Reading the interface between a minibinder and a DUF4352 protein

The starting design is a 66-residue minibinder that sets its first strand and both helices against a DUF4352 domain-containing protein from Agathobacter. All structures and binding effects described here are computed, not measured.

Target sequence: MDYDCLKKIDESADLYELSETDGMKKMMEITFQKVYFSQEIEELEKWSDVGLSGIQLDGNVCQNGRIIYMEFTIKNVSDEEVKYYASNVGLVYMDERENIRQATTDVGYFNYMSEGHDGLLVKIQPGESKEIRIGYFIPEETFEKGKLYIDATMQNPSENEYKVYYSIPDMEK

Starting design: SKYKLIAVRIEQLSEKEVKVTFAYFDKDKGKFEEKIVEMPKKDLRKLEDAPNVSEAFNEFLVKKLN

Modelled complex:
Amino acid sequence: MDYDCLKKIDESADLYELSETDGMKKMMEITFQKVYFSQEIEELEKWSDVGLSGIQLDGNVCQNGRIIYMEFTIKNVSDEEVKYYASNVGLVYMDERENIRQATTDVGYFNYMSEGHDGLLVKIQPGESKEIRIGYFIPEETFEKGKLYIDATMQNPSENEYKVYYSIPDMEK
Amino acid sequence: SKYKLIAVRIEQLSEKEVKVTFAYFDKDKGKFEEKIVEMPKKDLRKLEDAPNVSEAFNEFLVKKLN
Repeated sequence: MDYDCLKKIDESADLYELSETDGMKKMMEITFQKVYFSQEIEELEKWSDVGLSGIQLDGNVCQNGRIIYMEFTIKNVSDEEVKYYASNVGLVYMDERENIRQATTDVGYFNYMSEGHDGLLVKIQPGESKEIRIGYFIPEETFEKGKLYIDATMQNPSENEYKVYYSIPDMEK
Repeated sequence: SKYKLIAVRIEQLSEKEVKVTFAYFDKDKGKFEEKIVEMPKKDLRKLEDAPNVSEAFNEFLVKKLN
């Protein structure tokens, strides 16, 4: 992981996209408000049936892992409409050879202002901000693979200079 | 529907091409799967600009899985 691309949760970051005409162009700013682990399922009715099928629950408490909840804001800092996919925020870990590996493979929870029930696409007008909350179930064995980081740029290749990673506060201790 | 679309990831391949990863659940198989489709950006925009975006992506996925 490039040290210069690693940020703390309280730091905002610029997000770039490859334009058709102008190369990499600054389009958005991401700001996290809240990131935390919980063993408790929140808003169960908004979870996918499949996302829940792997979770062993005692009441609303996960027995075989935990949830990471992430609340963040995407601000469109460009002069055109941004089409944002909340799945562009995910989790990664560093393997023994220092390669970045995707840690999030399964659907969790979505709660954001979008036009669809499944929340695939959020359209953000110039100067507008959208608040987004997502959650991922993390099996306990995933924590054994290594330290987890947030990847705010899942849409970019792992060796791209425009990658943005975040340290997760609870993982620092 | 036999499939539940869970997430879509977009990776830019060039100024005009994208790689779209559909993460979905196959209800008949009882498991998560991914379908990767490389397409022109113009084709992606057609899905993103549809009156019902979720429906457009689901219909596109179904066609690619058949």

On the binder's first strand, the V8 backbone hydrogen bonds to target S87, I10 rests on target Y85, and E11 meets target P157. From the first helix, R45 forms a salt bridge with target E20, while E48 and D49 pair with target K83. The second helix places V53 against target L121 and F57 against target Y85 and L120.

Each variant is compared with the parent sequence, meaning the best design so far. Residues belong to the binder unless marked as the target's.

Q: Is E15F/D49W likely to strengthen binding?

A: No, it is predicted to weaken it. In the parent sequence, loop residue E15 lies against target E20, and D49 bridges to target K83 while sitting near the like charge of target E81. The variant cannot be placed reliably on the target, so its contacts are unknown. Trading surface charges for bulky rings may be costly, but neither substitution can be singled out.

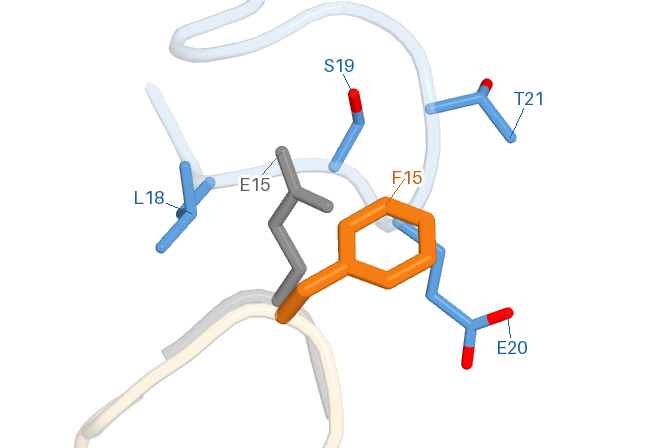
E15F is overlaid on the parent pose, with the old side chain in gray, the new one in orange, and target L18, S19, E20 and T21 in blue. These views use one predicted model apiece and draw its polar contacts as dashes; the description keeps to bonds found in a majority of the models.

Q: What's the verdict on I10V/A23N?

A: Favourable: predicted binding improves greatly. V10 rests on target Y85 as the larger isoleucine did, and position 23, on the second strand, has no lasting target contact before or after. Nearby, R9 gains contact with target Q155. A smaller side chain may let the first strand settle more closely, though the effects of the two substitutions are not separated. Both are carried forward in the new parent sequence.

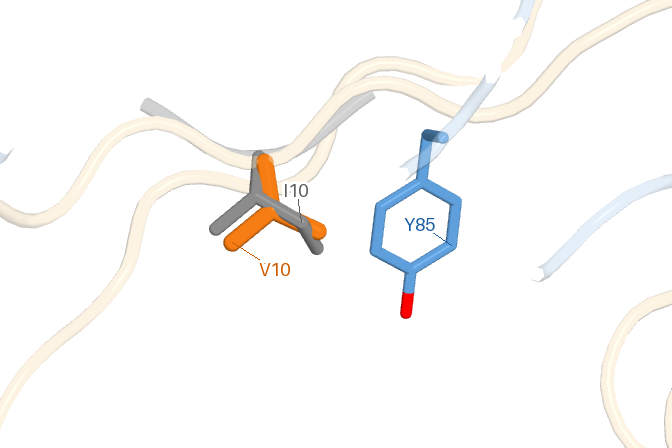
I10V is shown beside target Y85.

Q: What is the net effect on binding when the parent sequence is altered to give the A7P/E15K variant?

A: A net loss in predicted binding. A7, on the first strand, only grazes target S87 and L120, whereas P7 lies against target S48 and V50. K15 keeps the contact with target E20 and adds target L18. The binder shifts, and R9 exchanges its hydrogen bond to the target S87 backbone for a salt bridge with target D106. Proline lacks a backbone amide hydrogen and could distort the strand, although K15 may also contribute.

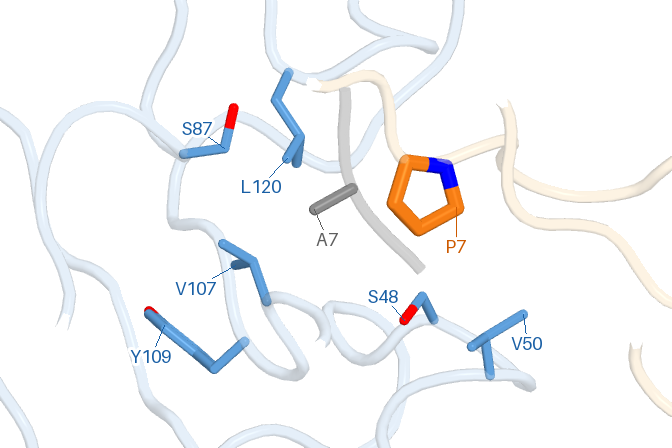
A7P is shown with target S48, V50, S87 and L120.

Q: Does K4H/F32Q raise, lower or preserve binding to the target?

A: It lowers modelled binding sharply. In the parent sequence, K4 on the first strand touches target V50, and F32 on the third touches target S53. H4 instead hydrogen bonds to target H117, while Q32 meets target V50 and hydrogen bonds to target D106. The binder moves, and R9 loses its bond to target S87 and its contacts with target M154 and Q155. The new polar contacts apparently do not repay those losses.

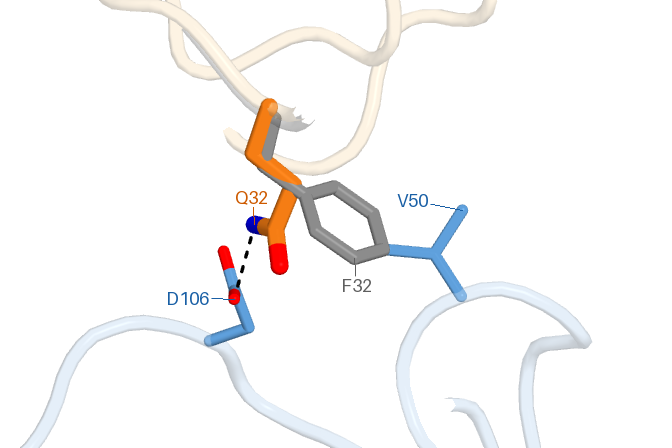
F32Q is shown near target V50 and D106, with the parent binder overlaid on the new pose.

Q: Does K4W/F32N favour binding or disfavour it?

A: It is predicted to disfavour it strongly. W4 gives up the lysine's contact with target V50 and merely brushes target D49, while N32 meets target V50 rather than target S53. Again the binder shifts, and R9 loses the same interactions. The parent's K4, F32 or both may help hold the sheet in a position that suits R9.

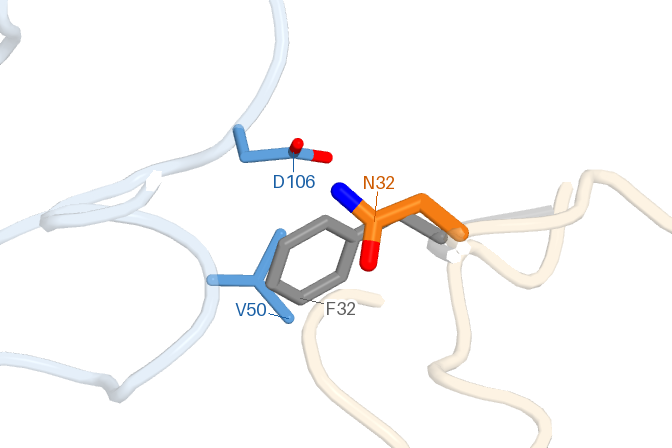
F32N is shown near target V50 and D106, with the parent binder superimposed on the new pose.

Q: Could you tell me whether E11Y improves the affinity of this binder for the target?

A: Yes, predicted affinity improves. The glutamate on the first strand touches only target P157, whereas tyrosine lies along target Q155, N156 and P157. Aromatic rings pack well against proline and flat amide groups, so broader coverage of this loop is a plausible reason. E11Y joins I10V/A23N in the parent sequence.

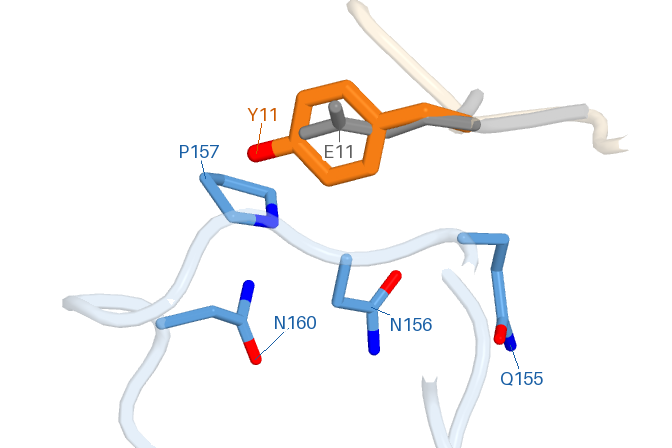
E11Y is shown with target Q155, N156, P157 and N160.

Q: Is R9Y/E15H likely to strengthen binding?

A: No, it is expected to weaken it considerably. R9, on the first strand, hydrogen bonds to the target S87 backbone and lies against target S87, M154 and Q155. Y9 still touches target S87, but bonds to the target V107 backbone and leaves target M154 and Q155 behind. H15 stays against target E20, as the glutamate does. The contacts point toward position 9, though the paired substitutions cannot settle that.

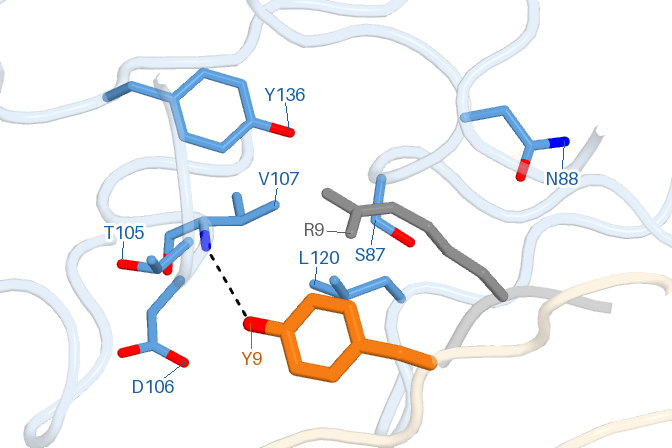
R9Y is shown with target S87, N88, D106 and V107.

Q: What's the verdict on E48A?

A: Unfavourable, with much weaker predicted binding. From the first helix, E48 forms a salt bridge with target K83, hydrogen bonds to target Y85 and rests against target L121, while its backbone bonds to target K123. With alanine, no dependable bound arrangement emerges. A methyl group has neither the reach nor the charge of glutamate, which suggests that the E48 side chain anchors the helix.

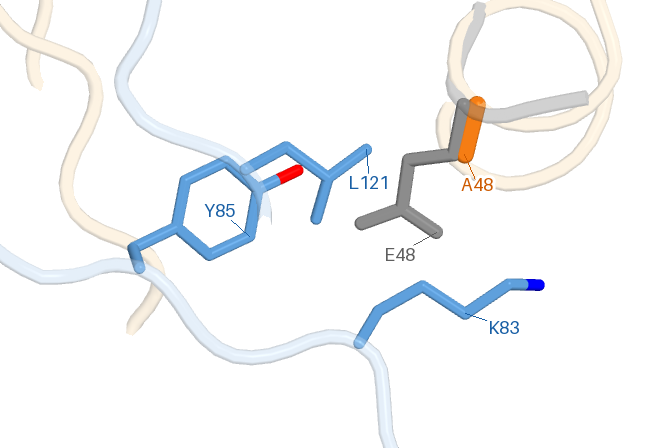
E48A is overlaid on the parent pose beside target K83, Y85 and L121.

Q: What is the net effect on binding of introducing E15Y?

A: A large net loss in computed binding. Tyrosine extends the loop's contact from target E20 to target L18 and S19 as well, and Q12 gains a hydrogen bond to the target L18 backbone. However, the salt bridges from R45 to target E20 and from D49 to target K123 disappear. The ring may gain its local packing at the expense of charge pairing along the first helix.

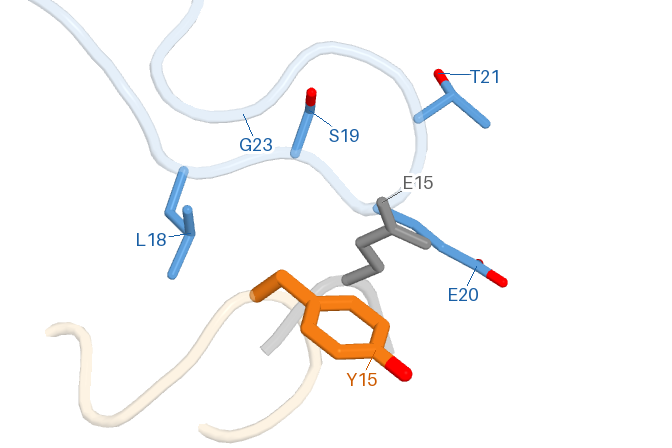
E15Y is shown with target L18, S19, E20, T21 and G23.

Q: Does R9L raise, lower or preserve binding?

A: It lowers predicted binding substantially. Leucine only skims target S87 and Q155, losing arginine's hydrogen bond to the target backbone and its contact with target M154. Farther away, D49 loses its bridge to target K123, and S54 its hydrogen bond to target D118. Position 9 seems to need length and a hydrogen-bonding tip, and leucine offers neither.

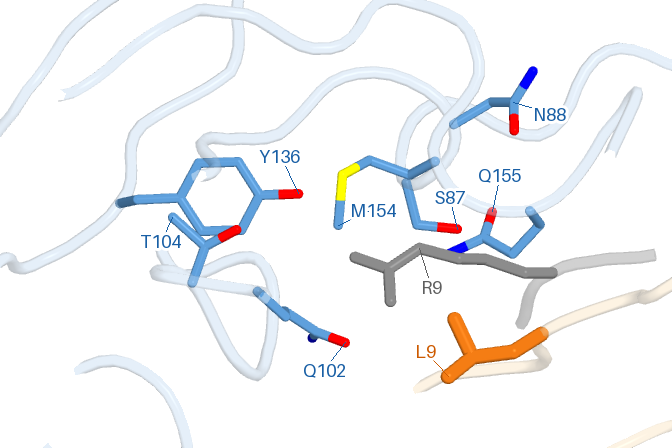
R9L is shown with target S87, N88, M154 and Q155.

Q: Does A7Q/E48L favour binding or disfavour it?

A: It heavily disfavours it in the prediction. A7 has only a glancing contact with target S87 and L120 to lose, whereas E48 holds target K83 and Y85. Leucine keeps some bulk but cannot form those polar bonds. The variant has no trustworthy placement to inspect. Its outcome agrees with E48A, though Q7 may add to the cost.

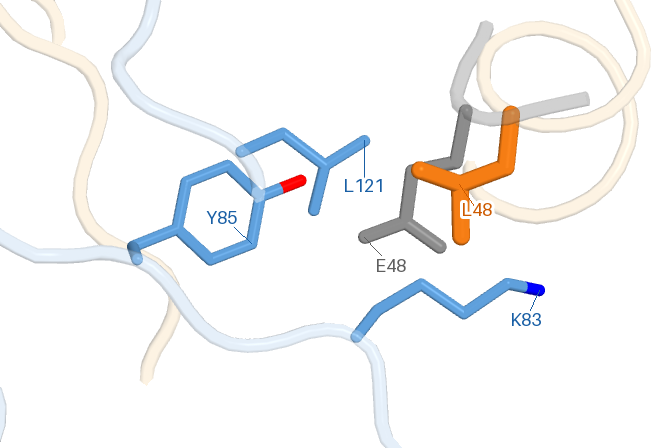
E48L is overlaid on the parent pose near target K83, Y85 and L121.

Q: Would you tell me whether E48S/S54N improves affinity?

A: No, predicted affinity drops steeply. Serine at position 48 is polar, but it is uncharged and probably too short to serve target K83 and Y85. On the second helix, S54 hydrogen bonds to target D118. Whether asparagine could do likewise is unclear, because the variant's position on the target is uncertain. Judging from E48A, losing the glutamate could be enough to explain the result.

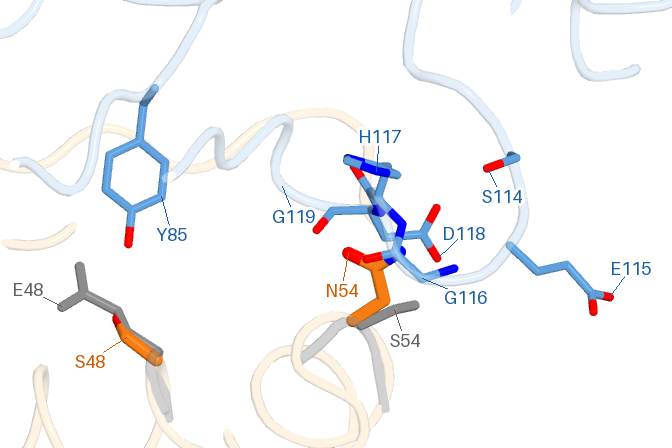
E48S/S54N is overlaid on the parent pose with target Y85, H117, D118 and G119.

Q: Is V8I/S54F likely to strengthen binding?

A: No, modelled binding weakens. On the first strand, I8 keeps valine's contact with target Y85 and its backbone bond to target S87, but touches target L120 in place of target G119. F54 also meets target L120, giving up serine's hydrogen bond to target D118, and D49 loses its bridge to target K123. The added hydrophobic contact may be worth less than the polar contacts it displaces.

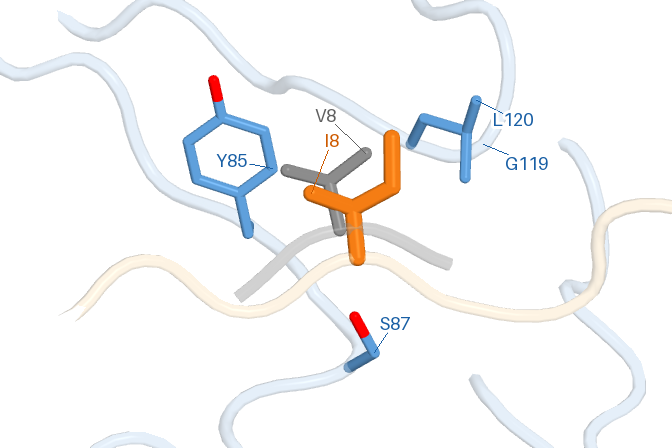
V8I is shown with target Y85, S87, G119 and L120.

Q: What's the verdict on K4L/Y11K?

A: Unfavourable, with far weaker computed binding. L4 touches target V50 just as lysine does. K11 retains only target Q155, leaving target N156 and P157 uncovered. That fits the idea that a ring suits this target loop better than a flexible charged chain, although a cost from K4L cannot be excluded.

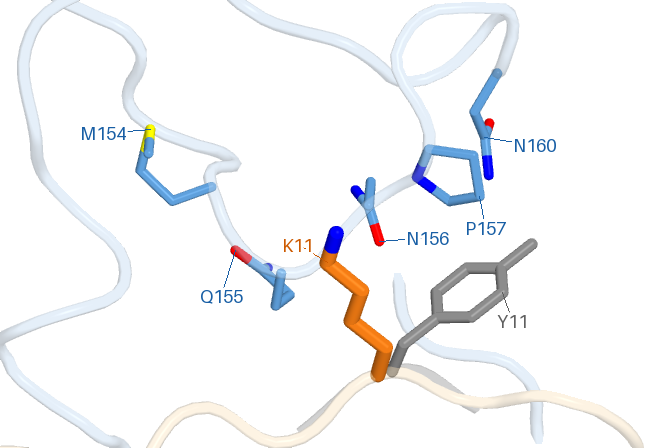
Y11K is shown with target M154, Q155, N156 and P157.

Q: What is the net effect on binding when the parent sequence takes R9M?

A: A large net loss is predicted. Methionine still touches target S87, but lacks arginine's hydrogen bond and its contacts with target M154 and Q155. The neighbours change too: V8 loses its backbone bond to target S87, and Y11 leaves target N156. New hydrogen bonds from Q12 to target Q155 and from N23 to target D106 appear not to compensate. A long, flexible chain seems insufficient without arginine's charged end.

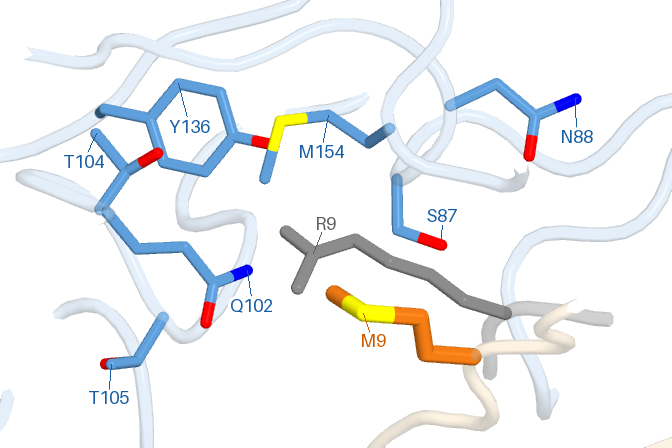
R9M is shown with target S87, N88, Y136 and M154.

Q: Does V8H raise, lower or preserve binding to the target?

A: It lowers expected binding markedly. Histidine stays against target Y85 but loses valine's contact with target G119 and the backbone bond to target S87. F57 also parts from target Y85. A larger, polar ring probably fits this space poorly, showing how a side chain can disturb a bond made by the backbone.

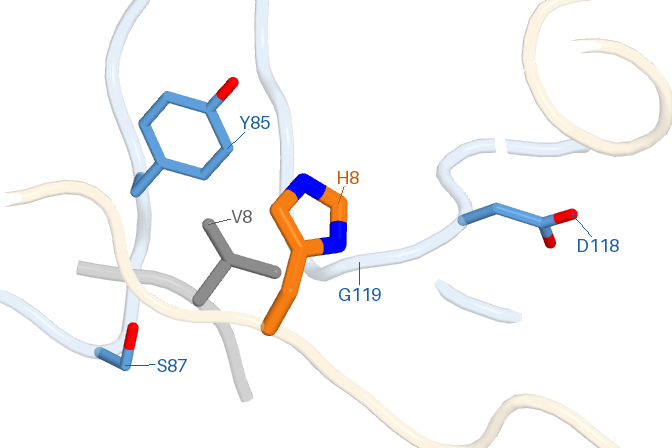
V8H is shown with target Y85, S87, D118 and G119.

Q: Does V8H/V10R favour binding or disfavour it?

A: It strongly disfavours modelled binding. Both valines rest on target Y85 in the parent sequence. H8 now hydrogen bonds to that tyrosine, while R10 bridges to target E17 and bonds to target Q155 and the target K83 backbone. Yet the binder is displaced, and R9 loses its bond to target S87 and its contact with target M154. Since V8H is costly alone, the effect of V10R is unclear, but its new bonds do not rescue the variant.

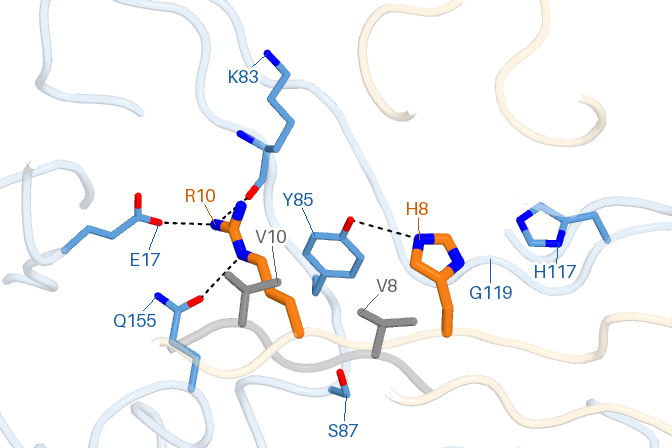
V8H/V10R is shown with target E17, K83, Y85, S87 and Q155.

Q: Could you say whether Y11I/F57T improves affinity for the target?

A: No, predicted affinity drops. I11 touches target Q155 without reaching target N156 or P157. On the second helix, F57 lies against target Y85, whereas T57 makes no lasting contact. Each substitution removes an aromatic surface from the interface, and either or both could account for the loss.

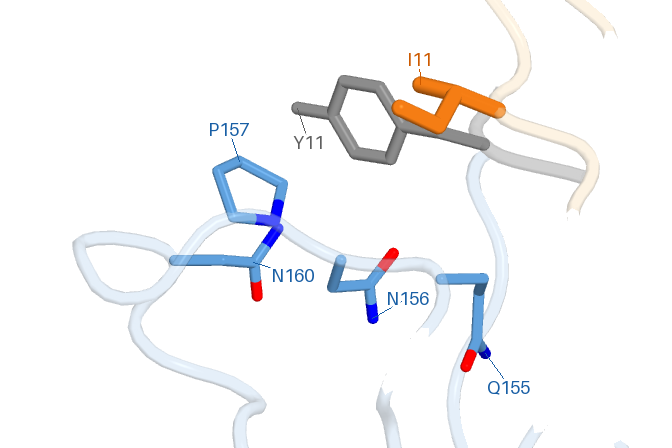
Y11I is shown with target Q155, N156, P157 and N160.

The best design in the series carries I10V/E11Y/A23N. It is predicted to bind far better than the starting design, and its interface is modelled with confidence.

Final design: SKYKLIAVRVYQLSEKEVKVTFNYFDKDKGKFEEKIVEMPKKDLRKLEDAPNVSEAFNEFLVKKLN

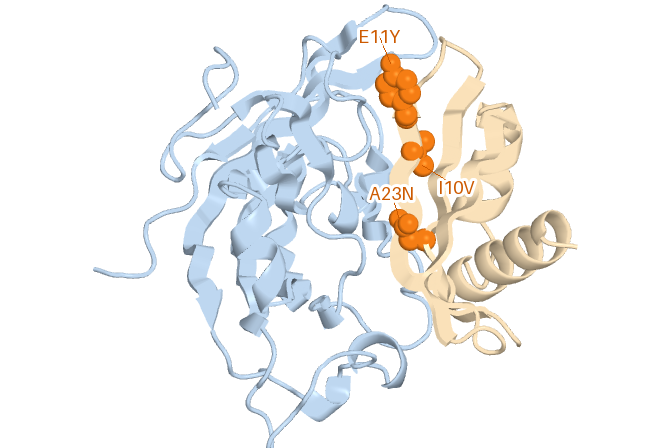
The whole final complex is shown with the target in pale blue, the binder in pale orange, and the binder's V10, Y11 and N23 side chains as orange spheres.

For this target, the predictions favour a closely fitted first strand. They prefer compact valines at positions 8 and 10 against target Y85, with the caveat that V10 is assessed only together with N23. They call for arginine at position 9 to reach the target S87 backbone and lie along target M154 and Q155, and for tyrosine at position 11 to cover the target loop around P157. On the first helix, they favour glutamate at position 48 for target K83 and Y85. The salt bridges of R45 and D49, the small polar S54 at target D118, and the aromatic F32 and F57 appear to support this core, on less direct evidence.

The predictions argue against hydrophobic replacements for R9, uncharged replacements for E48, histidine at position 8 and a bulky ring at position 15. They also discourage new contacts that come with a shift of the binder and cost R9 its hold on the target backbone.